# A minibinder against [ribosomal protein uS5]-alanine N-acetyltransferase

The surface that the binder covers on this gammaproteobacterial enzyme, [ribosomal protein uS5]-alanine N-acetyltransferase, centers on a helix with exposed hydrophobic side chains. Charged residues flank this patch, and a loop and several strands lie beside it. The 86-residue binder meets the surface mainly with its first and third helices and its C-terminal loop. All structures here are computed, and the effects on binding are estimates that no experiment has tested.

Target sequence: MRLSRQKLPRLFTDRLQVRLLEPHEADLMVRFRDENRDYLEPWEPLRRPDFFTAGFWEILLRLTIRDFRDGASACFVLLSPDDDEVLGVCNYTNIVRGTFQSCQLGYALAEKHQGKGIMFEALSITNKYMFDDLGLHRIMAGYLPHNERSGRLLERLGFEKEGLARKYLKINGQWEDHQLTSLINDAY

Starting binder: GLQEKLKKAFKEAVYLLEKAEREVEEHPEKTSEEKKALVKEARAIADKIQAGVDGGGLITVDEIDDLATVVPRAYMADEYPGRYFF

Modelled complex:
């Protein structure tokens, strides 16, 4: 049995609330996904039609909470301070302990919120949570080489390049190379 | 109330499960052993919940949470490496 009484994280900046989304809040996620479908499509795997339904997200959000309590992931949602808008996501997945103590990072931000430093602000506090609160040693992130905005963001956050992963993921229907990076927790 | 929400979640989970079951049945050569195992596990959980309901019982939060652990993985298996969901 997992320690299910562990409280879910709630992190704050001056302009963000960052936490896991609850199943009853599925409509907020669907709005984010619908409004940003075309903007995000070139950078994401193809989505099944049910990805854009409240029913699907109600079920998937239950899984994300269970996985967090089991120590398998931490899938943060970026919310406006008044809880009425999803601005983006910061998903830490594939948490593996033991001698690995690592996870993978994926993130996305709404088109209308680009260029305001929001993702830097969010990842600064969520990376700190993964290191300080969850005790991880290493966070891995990959990006499409032509996604220069992501590359600059990761570099600014202190991620260092580790190599090119050939045909790493199928993005928008095509197998794409990814530049792999990592951020190391010097305290471990 | 709570029972209405749990019945709705159950219906949605079964809907996704039935899609995954159809994919396994219609394209067995294109589905992994992992997907087949997840589909079988999810169906066993769903059938147990349904049997309780048929016997006049209520759906519990734990039952829906157990189903929700397996159904989205079964539904999305073979599409993404690892536990890639958002």
């Amino acid at each position: 049995m997992r320690l299910s009484r562990q409280k879910l994280p709630r992190l704050f900046t001056d302009r963000l609330q960052v936490r896991l989304l609850e199943p009853h809040e599925a409509d907020l996620m669907v709005r984010f996904r619908d409004e940003n479908r075309d903007y995000l499509e070139p950078w994401e795997p193809l989505r099944r039609p049910d990805f854009f339904t409240a029913g699907f997200w109600e079920i998937l959000l239950r899984l994300t909470i269970r996985d967090f309590r089991d120590g398998a992931s931490a899938c943060f949602v970026l919310l406006s301070p008044d809880d009425d808008e999803v601005l983006g996501v910061c998903n830490y997945t594939n948490i593996v302990r033991g001698t690995f103590q690592s996870c993978q990072l994926g993130y996305a931000l709404a088109e209308k919120h680009q260029g305001k430093g929001i993702m830097f602000e969010a990842l600064s506090i969520t990376n700190k949570y993964m290191f300080d609160d969850l005790g991880l040693h290493r966070i891995m992130a990959g990006y499409l080489p032509h996604n220069e905005r992501s590359g600059r963001l990761l570099e600014r956050l202190g991620f260092e390049k580790e190599g090119l992963a050939r045909k790493y993921l199928k993005i928008n229907g095509q197998w794409e190379d990814h530049q792999l990076t990592s951020l190391i927790n010097d305290a471990y | 109330g709570l029972q209405e929400k749990l019945k709705k979640a159950f219906k949605e989970a079964v809907y996704l499960l039935e899609k995954a079951e159809r994919e396994v049945e219609e394209h067995p050569e294109k589905t992994s052993e992992e997907k087949k195992a997840l589909v079988k596990e999810a169906r066993a959980i769903a059938d147990k919940i349904q049997a309780g309901v048929d016997g006049g019982g209520l759906i519990t939060v734990d039952e829906i949470d157990d189903l929700a652990t397996v159904v989205p993985r079964a539904y999305m298996a073979d599409e993404y490496p690892g536990r890639y969901f958002f």

Each variant makes one substitution in the best design so far and is compared with that design.

## 1. Glycine 57 to glutamate

Binder Gly57 lies in a loop and has no lasting contact with the target. Glutamate here is predicted to be advantageous and is carried forward. Glu57 also stays clear of the target, so the contacts do not explain the gain.

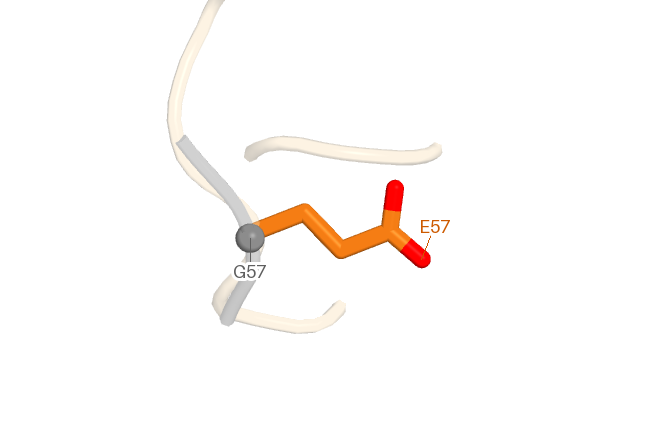
Glycine 57 (gray) to glutamate (orange), with no target residue (blue in other close-ups) near enough to draw. In every panel, a dashed line is a polar contact in that particular model; the description keeps to bonds found in a majority of the models.

## 2. Isoleucine 64 to methionine

In the binder's third helix, Ile64 rests against target Arg62. Methionine is expected to help, and it is kept. Met64 retains the contact, while binder Phe86 gains one with target Leu63. A flexible, unbranched side chain may fit better along the hydrocarbon stem of the arginine.

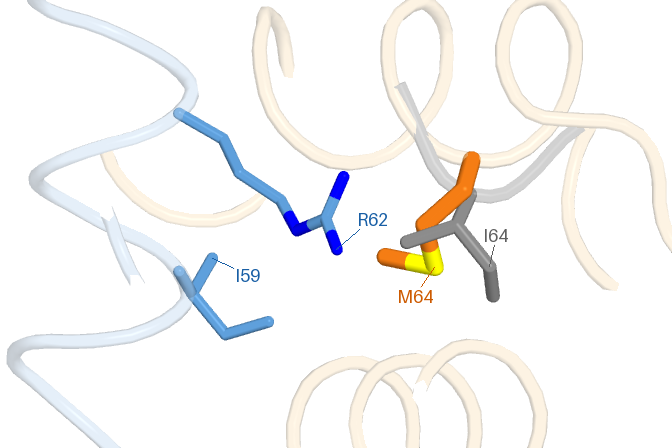
Isoleucine 64 to methionine, beside target Ile59 and Arg62.

## 3. Tyrosine 80 to phenylalanine

Tyr80, in the binder's terminal loop, lies against target Pro45. Removing its hydroxyl is computed to be unfavorable, so tyrosine stays. Phe80 still meets Pro45, but its neighbors rearrange: binder Pro81 leaves target Leu169, binder Tyr84 leaves Pro45, and binder Arg83 trades a backbone hydrogen bond with target Thr93 for a salt bridge to Asp67. The hydroxyl may help to position the loop.

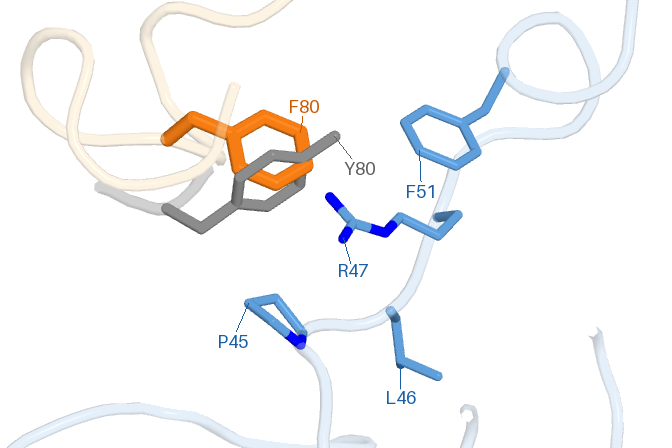
Tyrosine 80 to phenylalanine, with target Pro45, Leu46, Arg47 and Phe51.

## 4. Glutamate 23 to isoleucine

Glu23, on the binder's first helix, forms a salt bridge with target Arg48. The isoleucine variant is far less likely to bind, by the model, and is dropped. It cannot be placed reliably on the target, so its contacts are uncertain. Losing the charge pair is a plausible cause, particularly as binder Lys35 puts another positive charge near Arg48.

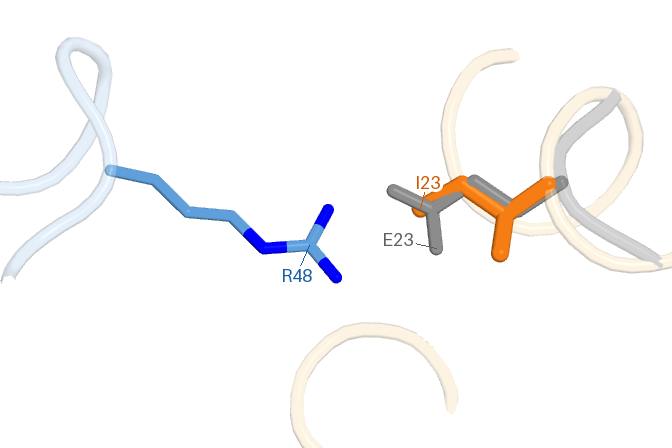
Glutamate 23 to isoleucine near target Arg48, with the variant laid onto the earlier design's pose.

## 5. Proline 81 to valine

Pro81 of the binder's terminal loop touches target Leu169. Valine is predicted to destabilize the complex severely, and proline is retained. The binder shifts: Val81 meets target Leu60, binder Tyr80 takes over Leu169, and the first helix loses contacts with target Ile59 and Asp50. Proline's ring restricts the backbone and probably holds the loop in a shape that suits the whole interface.

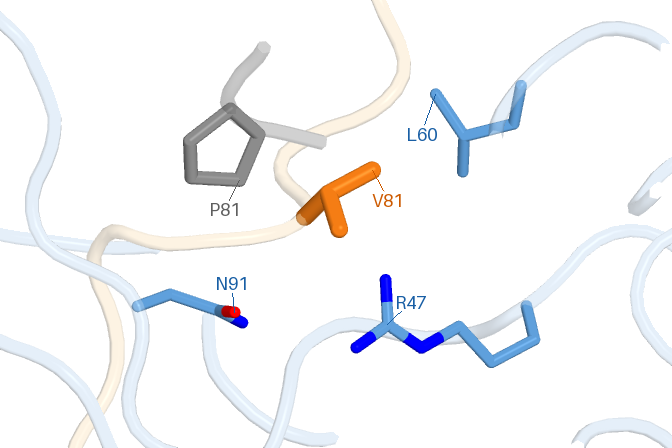
Proline 81 to valine among target Arg47, Leu60 and Asn91, with the old binder laid onto the new pose.

## 6. Phenylalanine 85 to leucine

In the best design so far, Phe85, near the binder's C terminus, only grazes target Arg47, Phe51, Trp57 and Leu60. Leucine is expected to hurt and is not adopted. Leu85 does settle against Leu60, and binder Asp65 and Thr69 gain hydrogen bonds to target Arg66, so the contacts leave the result unexplained.

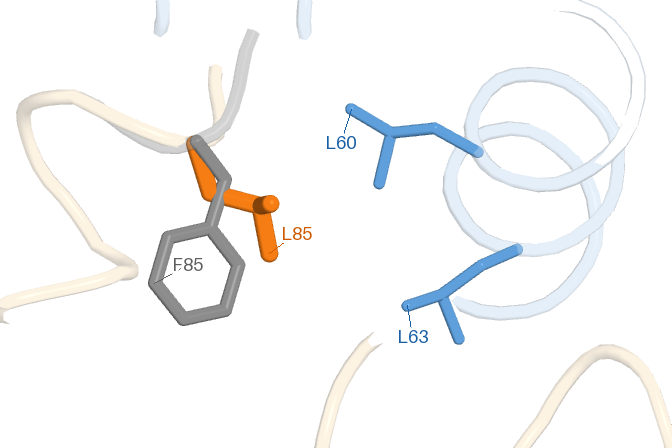
Phenylalanine 85 to leucine, beside target Leu60 and Leu63.

## 7. Arginine 83 to glutamine

Arg83, in the binder's terminal loop, makes backbone hydrogen bonds with target Asn91 and Thr93 and lies against Thr93 and Gly106. Glutamine is predicted to be tolerated, with no clear gain, so arginine remains. Gln83 keeps the backbone bond to Thr93. A long, neutral polar side chain apparently serves about as well as a charged one.

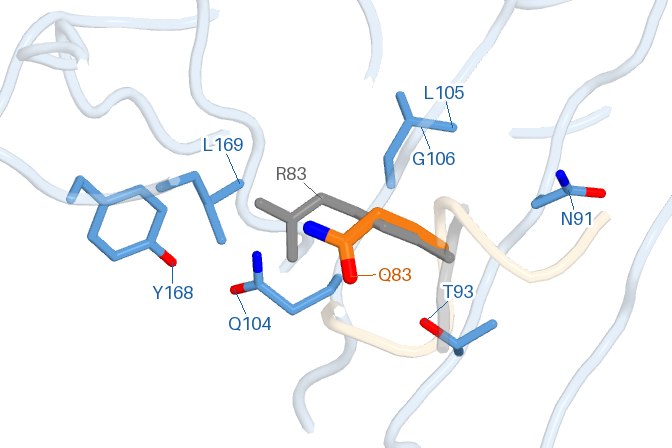
Arginine 83 to glutamine, among target residues including Asn91, Thr93, Gln104 and Gly106.

## 8. Arginine 73 to methionine

From the binder's third helix, Arg73 lies along target Leu63 and forms a salt bridge with Asp67. The change to methionine is predicted to be damaging and is set aside. Met73 holds neither partner, and the terminal loop loses contacts with target Pro45, Arg47 and Thr93. Arginine probably suits this border of the hydrophobic patch because it combines a nonpolar stem with a charged tip.

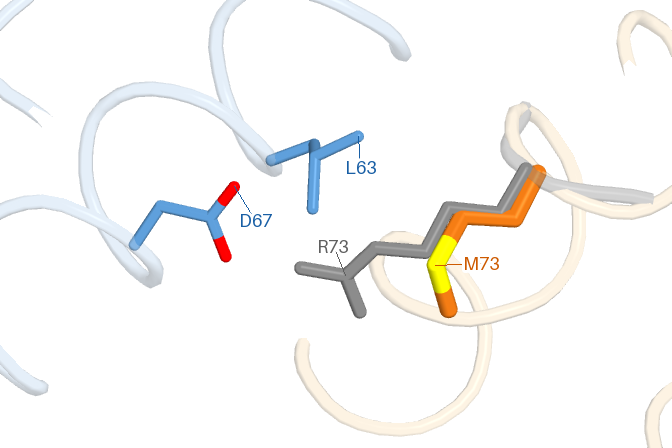
Arginine 73 to methionine, with target Leu63 and Asp67.

## 9. Glutamate 12 to arginine

Glu12, on the binder's first helix, sits over target Gly55 and Ile59. Reversing its charge is computed to be unfavorable, and the variant is discarded. Arg12 keeps both contacts and adds a salt bridge to target Glu58, but binder Met64 parts from target Arg62. The new ion pair may be worth less than the packing lost.

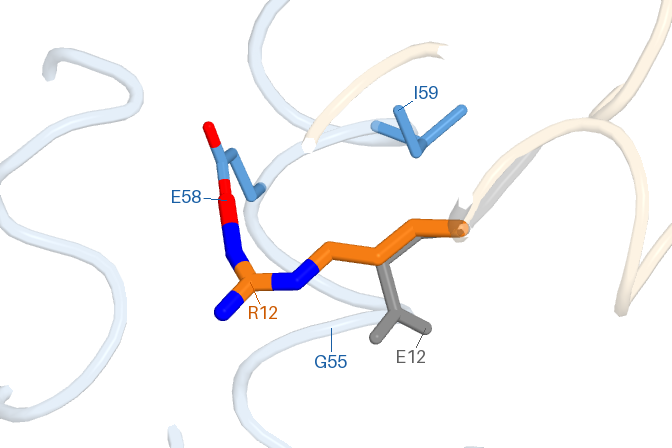
Glutamate 12 to arginine, with target Gly55, Glu58 and Ile59.

## 10. Arginine 83 to serine

Binder Arg83 links the terminal loop to Asn91, Thr93 and Gly106 on the target's strands. With serine, the design is less likely to bind, by the model, so arginine stays. Ser83 merely brushes target Thr93 and Asn94, while binder Pro81 loses target Leu169 and binder Tyr84 loses target Pro45 and Arg47. Serine, unlike glutamine, may be too short to keep the loop seated.

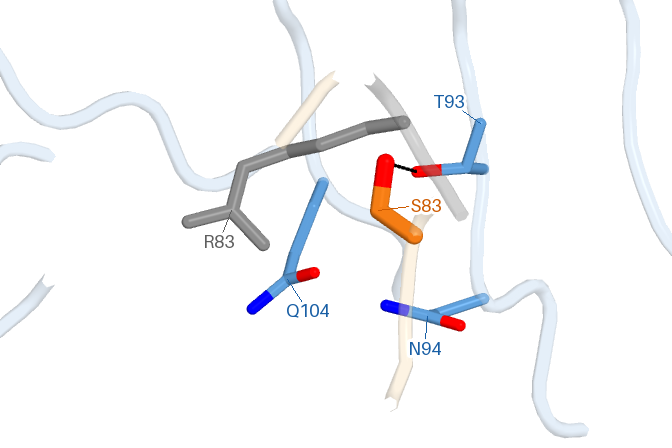
Arginine 83 to serine near target Thr93, Asn94 and Gln104, with the old binder laid onto the new pose.

## 11. Glutamate 12 to phenylalanine

Binder Glu12 faces Gly55 and Ile59 on the target's helix. Phenylalanine is predicted to stabilize the complex, and this variant becomes the best design so far. Phe12 covers both residues and also reaches target Phe56. Binder Tyr15 comes to rest on target Asp50, although binder Ala13 leaves Ile59. Glycine has no side chain, which probably leaves room for a flat ring between hydrophobic neighbors that suit glutamate and arginine less well.

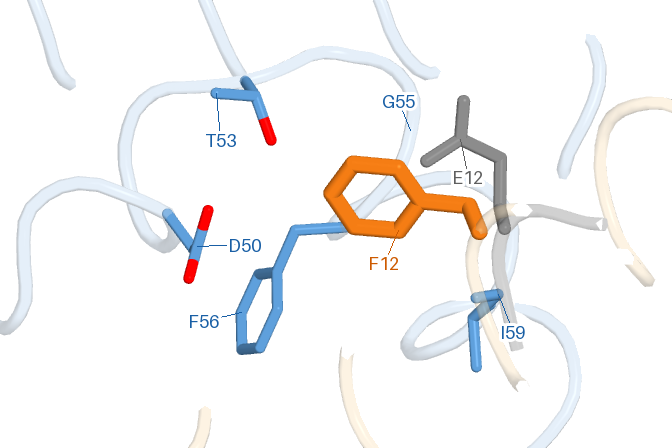
Glutamate 12 to phenylalanine, with target Asp50, Thr53, Gly55, Phe56 and Ile59.

## 12. Tyrosine 84 to asparagine

Tyr84 of the binder's terminal loop contacts target Glu44, Pro45 and Leu169 and makes a backbone hydrogen bond with Arg47. Asparagine is expected to hurt and is not kept. Asn84 instead forms hydrogen bonds to target Thr93 and Asn94, while binder Arg73 loses target Leu63 and Asp67, and binder Pro81 loses Leu169. The new polar bonds seem a poor exchange for the ring's broad surface.

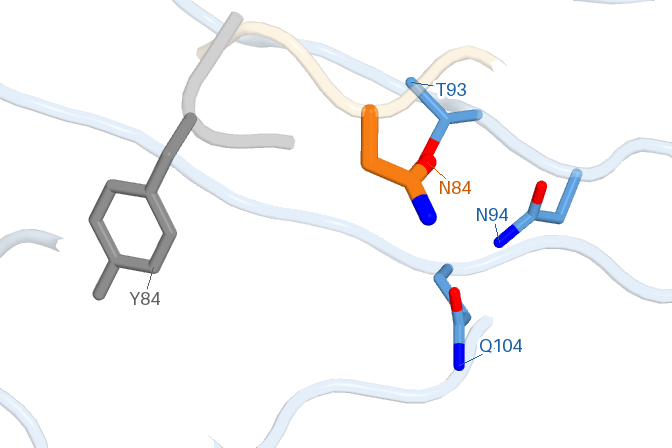
Tyrosine 84 to asparagine near target Thr93, Asn94 and Gln104, with the old binder laid onto the new pose.

## 13. Arginine 83 to leucine

Binder Arg83 now has a hydrogen bond to target Gln104, along with its backbone bonds to Asn91 and Thr93. Leucine is predicted to be damaging, so arginine is retained. Leu83 only skims target Thr93, Gln104 and Leu169, and binder Leu16, Tyr84 and Phe86 each lose some packing. Taken with glutamine and serine, this suggests that the position needs both length and polarity.

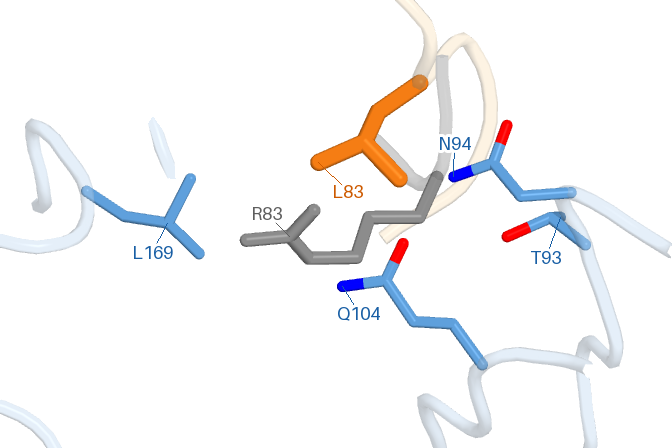
Arginine 83 to leucine near target Thr93, Asn94, Gln104 and Leu169, with the old binder laid onto the new pose.

## 14. Phenylalanine 12 to glutamine

On the binder's first helix, Phe12 covers target Gly55, Phe56 and Ile59. Glutamine is predicted to destabilize the complex, and phenylalanine stays. Gln12 keeps Gly55 and Ile59 but misses Phe56, and binder Tyr15 and Met64 lose their packing against target Asp50 and Arg62, respectively. Of the residues tried here, only phenylalanine reaches Phe56, which may account for its advantage.

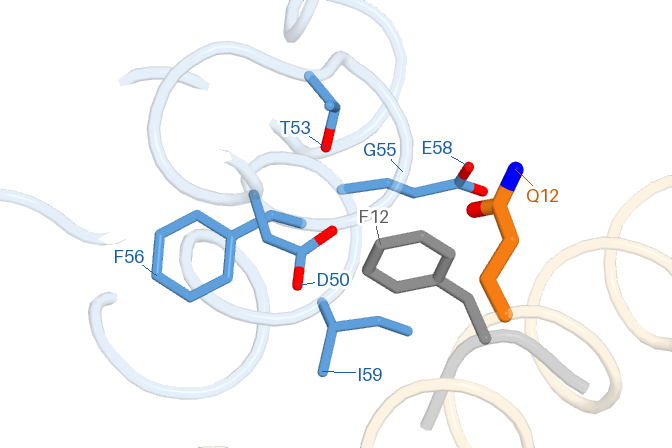
Phenylalanine 12 to glutamine, among target residues including Gly55, Phe56 and Ile59.

## 15. Alanine 9 to leucine

Ala9, on the binder's first helix, has only glancing contact with target Ile59. The larger leucine is computed to be unfavorable and is left out. Leu9 reaches target Glu58, Ile59 and Arg62, but binder Met64 loses Arg62 and binder Leu16 loses target Phe56. The added bulk appears to make its contacts at the expense of existing ones.

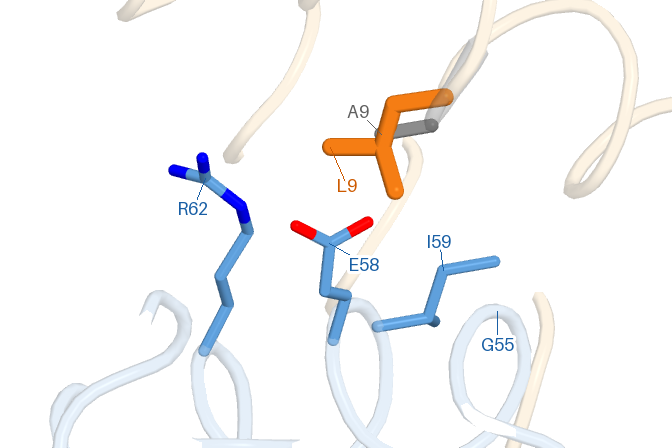
Alanine 9 to leucine, with target Gly55, Glu58, Ile59 and Arg62.

## 16. Leucine 16 to glutamine

Leu16, also on the binder's first helix, lies against target Asp50 and Phe56. Glutamine is predicted to be highly damaging, so leucine remains. Gln16 scarcely reaches target Asp50, Phe56 and Ile59, and binder Tyr15 loses both its hydrogen bond and its packing with Asp50. A polar amide is costly to strip of water and is probably a poor partner for the ring of Phe56.

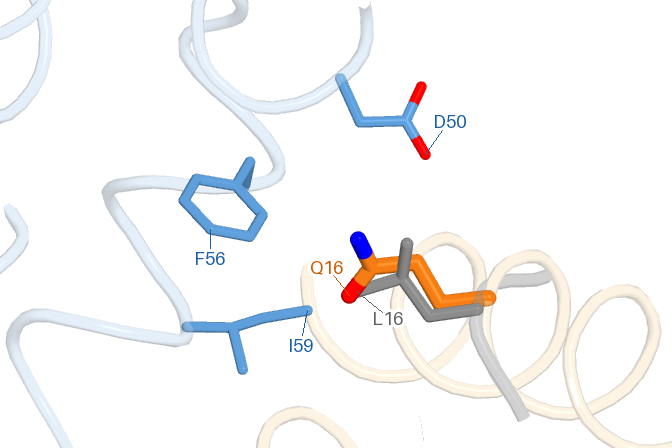
Leucine 16 to glutamine, with target Asp50, Phe56 and Ile59.

## 17. Aspartate 62 to valine

Asp62, in the binder's third helix, makes marginal contact with target Arg66. Valine is expected to hurt and is not carried forward. Val62 has no stable partner on the target, and binder Leu16 and Arg83 lose contacts farther away. The aspartate may offer a longer-range attraction to Arg66, and branched valine generally fits helices poorly.

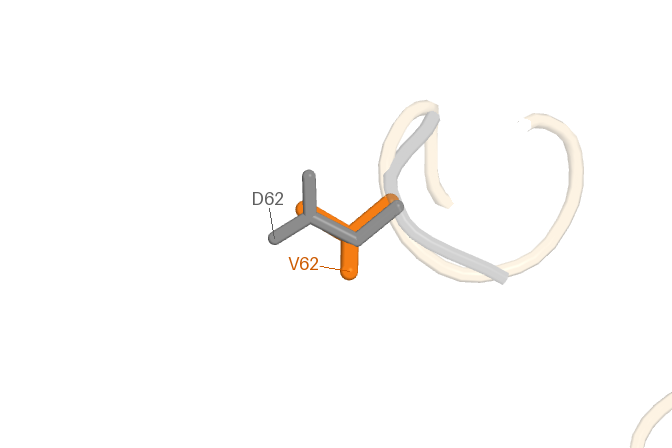
Aspartate 62 to valine, with no target residue near enough to draw.

## The resulting design and what the target favors

The best design overall is variant 11, which combines glycine 57 to glutamate, isoleucine 64 to methionine and glutamate 12 to phenylalanine. By the model, it is far more likely to bind than the starting design, and its interface is predicted with confidence.

Final binder: GLQEKLKKAFKFAVYLLEKAEREVEEHPEKTSEEKKALVKEARAIADKIQAGVDGGELITVDEMDDLATVVPRAYMADEYPGRYFF

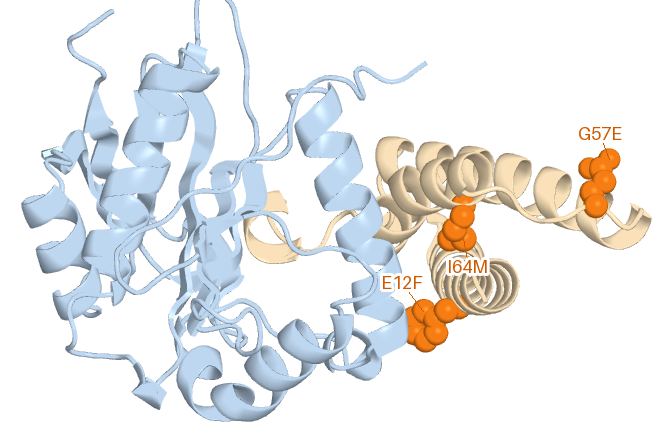
The final complex, with the target pale blue, the binder pale orange and the side chains that differ from the start as orange spheres.

The predictions favor hydrophobic cover for target Gly55, Phe56 and Ile59, with an aromatic ring at binder position 12 and leucine at 16. Nearby, they prefer a small residue at 9 and flexible methionine at 64. Around this patch they favor complementary charges, especially binder Glu23 opposite target Arg48 and binder Arg73 opposite target Asp67, with binder Asp62 left near target Arg66.

In the binder's terminal loop, the predictions favor tyrosines at 80 and 84 against target Pro45, proline at 81 against target Leu169, a long polar side chain at 83 and phenylalanine at 85.

The changes most to avoid, judging by the predicted losses, are removing the charge at binder position 23, replacing the proline at 81 and making position 16 polar. The predictions also disfavor added bulk or new polar bonds that come at the cost of existing packing.